# A nanobody against the arginine repressor of Bifidobacterium longum

A protein surface that mixes charged, polar and hydrophobic groups poses a problem of compensation: a binder must cover the oily parts while repaying the polar ones for the water they lose. Here that surface belonged to the arginine repressor of Bifidobacterium longum, and the binder was a 118-residue nanobody.

Target sequence: MSETGPSLQRPATRAARLSAIEQALATHIITSQSQLSKILIDEGIAVTQATLSRDLDEMHAVKTRLKDGTVAYAVGRSVVASEGEDVGERGEAQMSRVLNGLVTSVAAAGNLVVVHTPSGAAQYVASVIDKQPIEGVLGTIAGDDTVMVICTNDDTAVSRSDWLLSLASK

Starting nanobody: EVQLVESGGGLVQPGGSLRLSCAASGFTLSYHTTSWVRQAPGKGLEWIGRIDFNGNTDYNPSLQSLVTISRDNSKNTLYLQMNSLRAEDTATYYCARYSPFQGPLDYWGQGTTVTVSS

All structures and outcomes were computed predictions, untested by experiment. Numbering runs sequentially along each chain and follows no antibody convention. Every swap was made in the binder, and each candidate was compared with the working design, the best found up to that point.

1. The first candidate combined F53R in CDR2 with P100Y/F101N in CDR3. The starting nanobody had no reliable placement on the target, so the old residues had no assignable partners. The candidate was predicted to be a weaker hit and was set aside. It could not be placed reliably either, leaving no contacts to explain the loss.

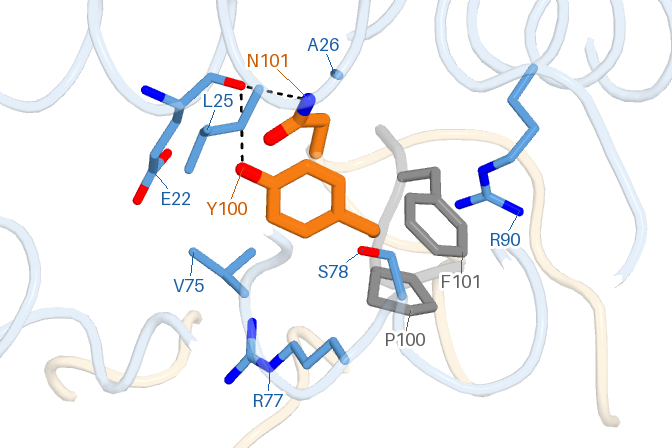
P100Y/F101N near target E22, L25, A26 and R77, with the old binder laid onto the new pose (old side chains gray, new ones orange, target residues blue). In every panel, a dashed line is a polar contact in that particular model; the discussion ignores those that don't recur across predictions.

2. Y31F removed a hydroxyl from a CDR1 ring whose partners were likewise unknown. The variant roughly kept its predicted affinity and was not adopted. Its placement remained uncertain, which suggested that this swap alone could not anchor the nanobody.

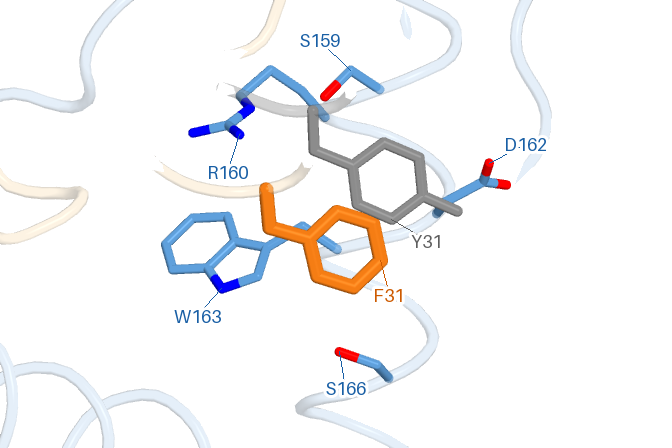
Y31F with target S159, R160, D162, W163 and S166.

3. Y31F/N54E/P100V altered all three CDRs of the still unplaced starting design. The resulting binder was predicted to grip slightly more firmly and became the working design. Binder F31 lay against target D162 and W163, with a backbone hydrogen bond to R160, and binder E54 hydrogen-bonded to target T156. Binder V100 touched target W163 and paired backbone to backbone with E135. Removing proline frees a backbone NH, which may have allowed that pairing, although this swap was never tested alone.

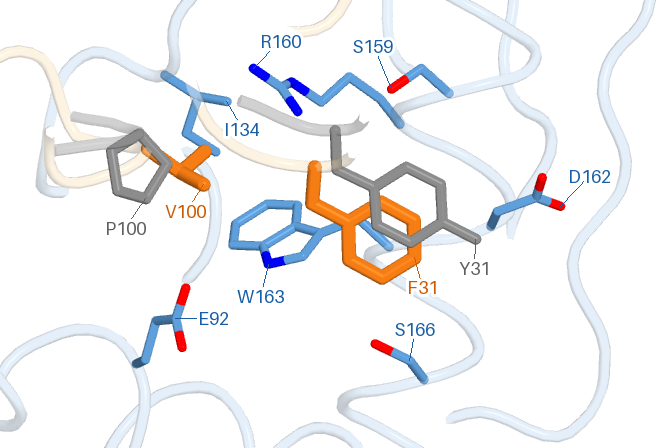
Y31F/P100V with target E92, I134, R160, D162 and W163.

4. H32Y/Q102S/P104E replaced a histidine that grazed target E92, a glutamine resting on the target's P133–E135 loop, and a proline with no lasting partner. On prediction, this was a loser for binding and was dropped. The nanobody no longer had a dependable placement, and the damage could not be traced to a particular swap.

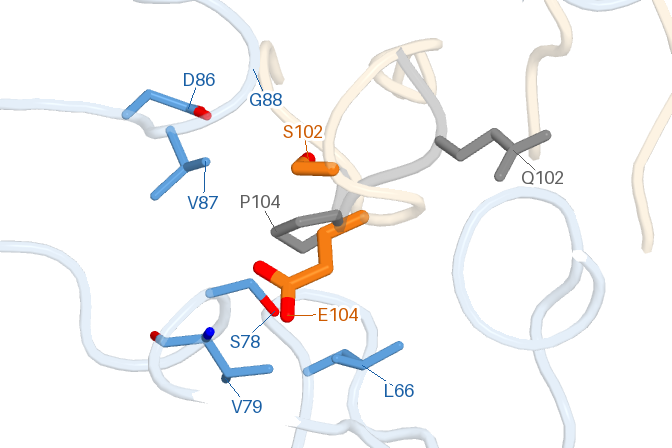
Q102S/P104E near target L66, S78, V79 and D86, with the old binder laid onto the new pose.

5. H32Y/L105I changed the same histidine beside target E92, along with a CDR3 leucine that made no steady contact. This candidate slightly outperformed the working design in modelled binding and replaced it. Binder Y32 packed against and hydrogen-bonded to target E92 and W163, framework Q39 reached target D68, and binder I105 remained unengaged. Tyrosine's longer reach may have helped, though it had not rescued the preceding combination.

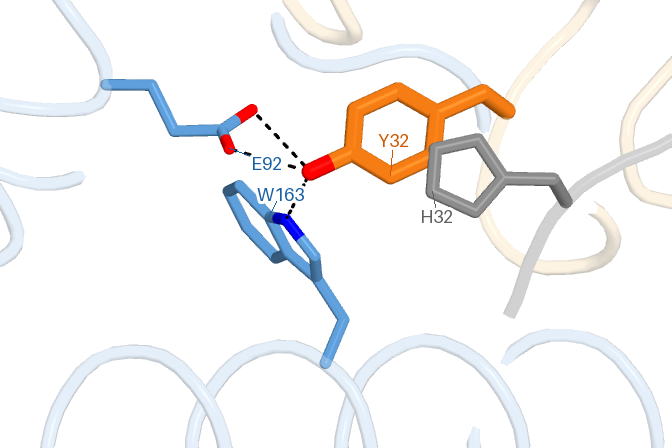
H32Y with target E92 and W163.

6. D52K reversed the charge of a CDR2 aspartate that sat near another carboxylate, target E135. The binder was predicted to bind more tightly, and the swap was kept. Binder K52 only brushed target E135, so relief of repulsion was a likelier cause than a new ion pair there. Elsewhere, binder R97 gained a salt bridge to target E89 and binder F53 met target S159, while binder E54 lost its hydrogen bonds.

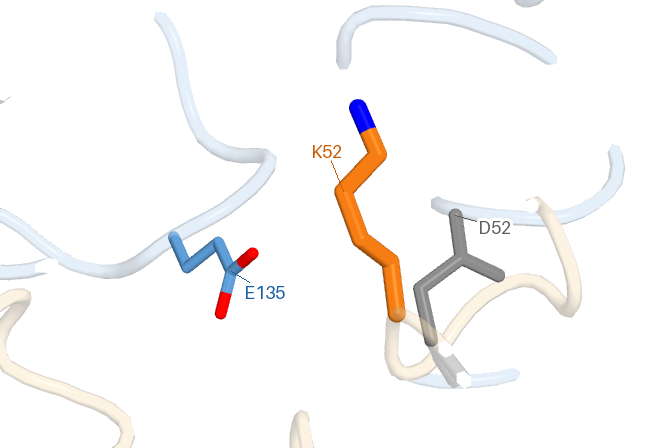
D52K with target E135.

7. E54D shortened a CDR2 acid that now only skimmed target T4 and T156. The computed result was a comparable hit, and the glutamate stayed. Binder D54 still brushed target T156, consistent with a peripheral position where length mattered little.

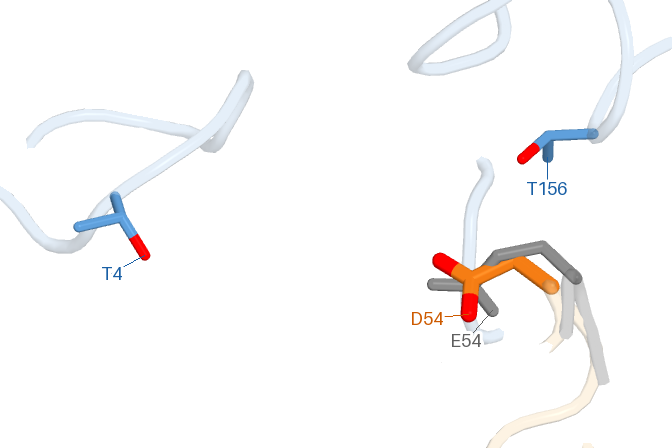
E54D with target T4 and T156.

8. F31E put a carboxylate in place of the ring lying on target D162 and W163. The variant lost a great deal of predicted affinity and was discarded. No trustworthy pose remained. The swap probably both removed hydrophobic cover from the target's tryptophan and brought a negative charge up to its aspartate.

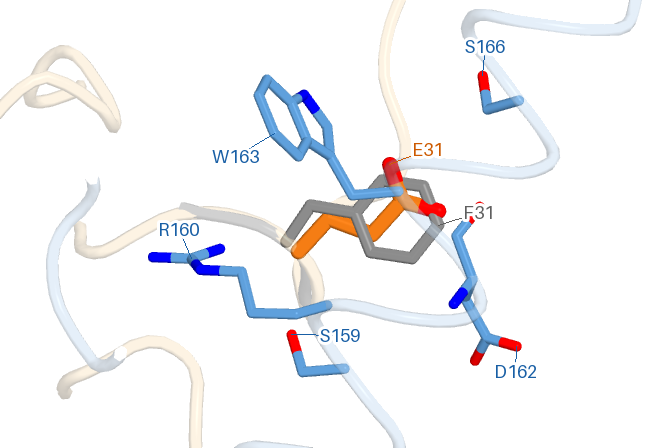
F31E with target S159, R160, D162, W163 and S166.

9. F31H/Q102L/P104G changed that same ring, the glutamine hydrogen-bonded to the backbone of target I134, and a proline now resting on target S78. This yielded a binder expected to grip less firmly, and the working design stood. Binder H31 preserved the phenylalanine's contacts, L102 spread toward target E22, Q23 and A26, and binder G104 made only glancing contact. Framework contacts with target L66 and D68 disappeared. A more polar ring or a looser CDR3 could have been responsible.

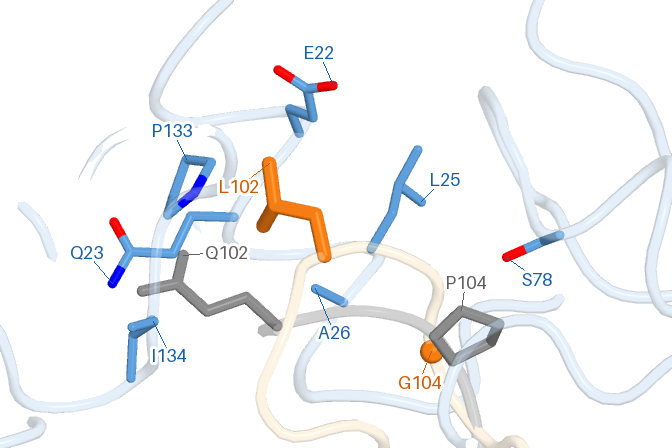
Q102L/P104G with target E22, Q23, A26, S78 and P133.

10. Y98A/V100I/Q102T reworked CDR3, where the tyrosine had touched target A26 and T27, the valine E92 and W163, and the glutamine the P133–E135 loop. The prediction made it a loser for binding, and it was not retained. Binder A98 had no stable partner, I100 kept its backbone bond to target E135, and binder T102 touched only that glutamate. The pose shifted, so the loss may have reflected a poorer overall fit.

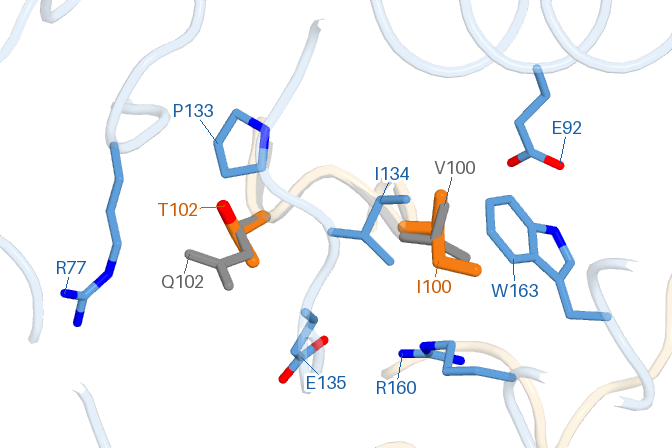
V100I/Q102T with target E92, P133, I134, E135, R160 and W163.

11. Y32R/F53Y replaced the tyrosine bonded to target E92 and the phenylalanine nestled among target E135, G136, T156, S159 and R160. The candidate underperformed the working design in modelled binding and was dropped. Binder R32 formed a salt bridge with target E92, and binder Y53 hydrogen-bonded to target T156 but left G136 and S159. The new polar bonds may not have repaid the lost packing and the cost of shedding water.

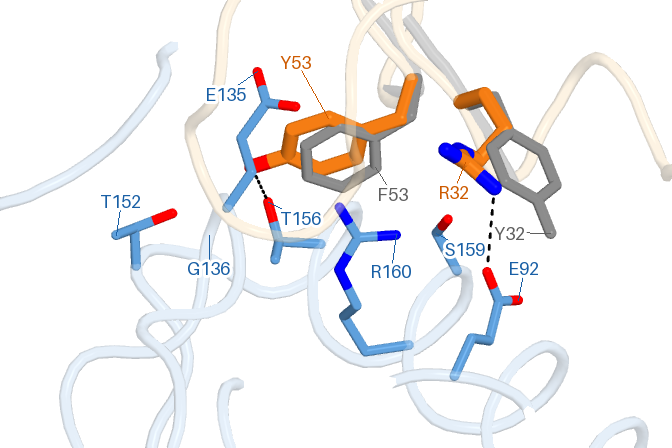
Y32R/F53Y with target E92, E135, G136, T156 and R160.

12. F31L exchanged the ring on target D162 and W163 for an aliphatic side chain. The binder was predicted to bind much like the working design, which was retained. Binder L31 kept those partners and the backbone bond to target R160, and also touched S159. Hydrophobic bulk apparently sufficed without aromaticity.

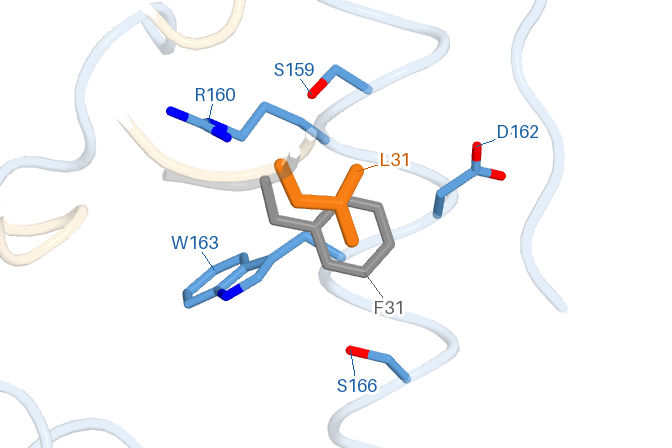
F31L with target S159, R160, D162, W163 and S166.

13. P104H replaced the CDR3 proline lying against target S78. It was a comparable hit by prediction and was not carried forward. Binder H104 leaned on target R77 instead, seemingly an even trade.

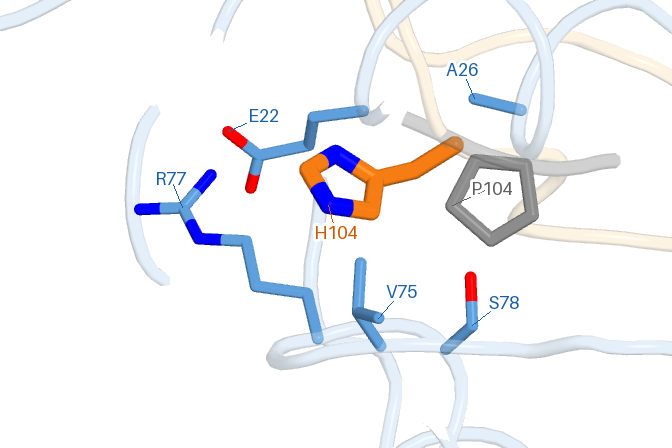
P104H with target E22, A26, V75, R77 and S78.

14. Q102N shortened the amide side chain that lay along target P133–E135 and bonded to the I134 backbone. The variant kept about the same computed affinity, and the glutamine stayed. Binder N102 touched target Q23 and E135 without that hydrogen bond, which suggested that the bond was dispensable.

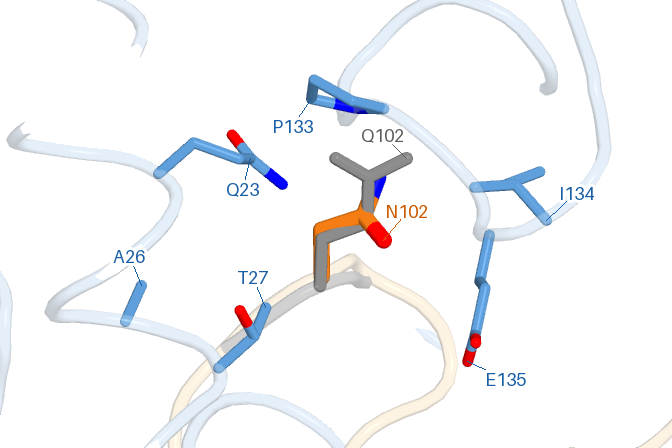
Q102N with target Q23, P133, I134 and E135.

15. Q102I put a branched hydrocarbon in place of the same glutamine on target P133–E135. The binder was modelled as gripping slightly more firmly and became the working design. Binder I102 kept the packing along the loop and formed a backbone-to-backbone hydrogen bond with target P133. Its branching may have favored an extended backbone, although threonine, also branched, had made no such bond in candidate 10.

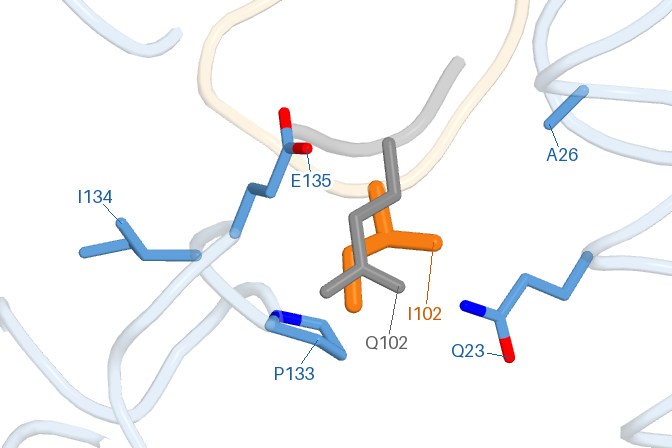
Q102I with target Q23, P133, I134 and E135.

16. I102S traded the isoleucine packed along that loop for a small polar residue. The swap was about neutral for predicted binding, and the isoleucine remained. Binder S102 gave up the packing but hydrogen-bonded to the backbone of target E135, while CDR2 gained contacts at the target's N-terminus. These may have compensated for the lost bulk.

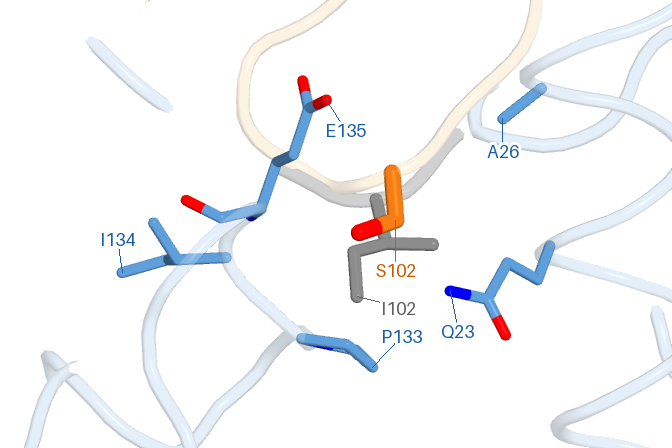
I102S with target Q23, P133, I134 and E135.

17. Y32H/Y98S removed tyrosines that packed against and hydrogen-bonded to target E92 and T27, respectively. The candidate slightly outperformed the working design in predicted binding and was adopted. The restored binder H32 only grazed target E92, and binder S98 had no persistent partner. The contacts did not explain the gain.

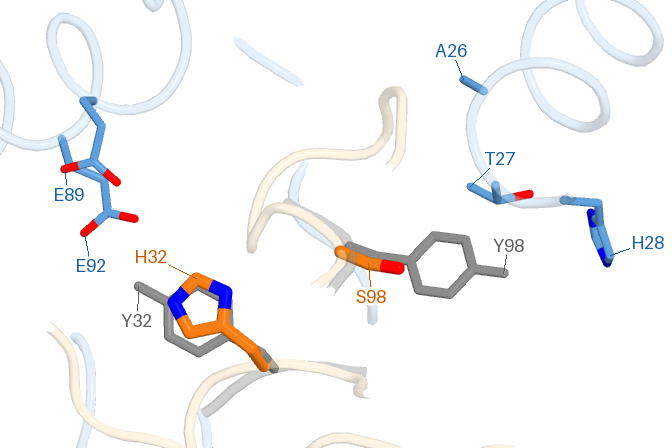
Y32H/Y98S with target A26, T27, H28, E89 and E92.

Candidate 17 was the best design overall, differing from the start by Y31F/D52K/N54E/Y98S/P100V/Q102I/L105I. It was predicted to bind far better than the starting nanobody, with moderate confidence in its interface.

Final nanobody: EVQLVESGGGLVQPGGSLRLSCAASGFTLSFHTTSWVRQAPGKGLEWIGRIKFEGNTDYNPSLQSLVTISRDNSKNTLYLQMNSLRAEDTATYYCARSSVFIGPIDYWGQGTTVTVSS

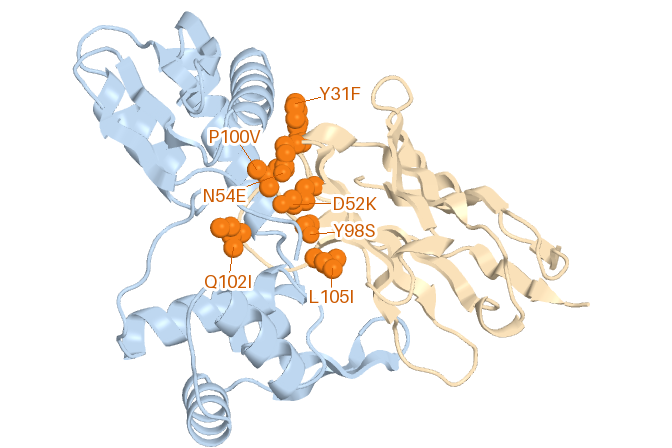
The final complex, with the target pale blue, the binder pale orange and the side chains that differ from the start as orange spheres.

The predictions favored a binder that met this acid-rich surface with hydrophobic side chains and backbone hydrogen bonds. Binder position 31 suited phenylalanine or leucine against target W163, and binder F53 fitted between the target's E135–G136 loop and the helix bearing T156 and R160. In CDR3, V100 and I102 paired with the backbone of target E135 and P133, while binder F101 covered target G88, G91, E92 and M95. Binder positions 53, 100 and 101 were changed only in combinations, so their individual needs remained less certain. Support came from binder T33 and R97, bonded to target E135 and E89 respectively, and from framework L45 and W108 against target L66 and I29.

Binder positions 54, 102 and 104 tolerated the single swaps tried, and tyrosines at 32 and 98 could be given up together. Added polar bonds did not guarantee better predicted binding. The features most clearly disfavored were carboxylates beside the target's own: at binder position 52 near target E135, where lysine did better, and above all at binder position 31 near target D162.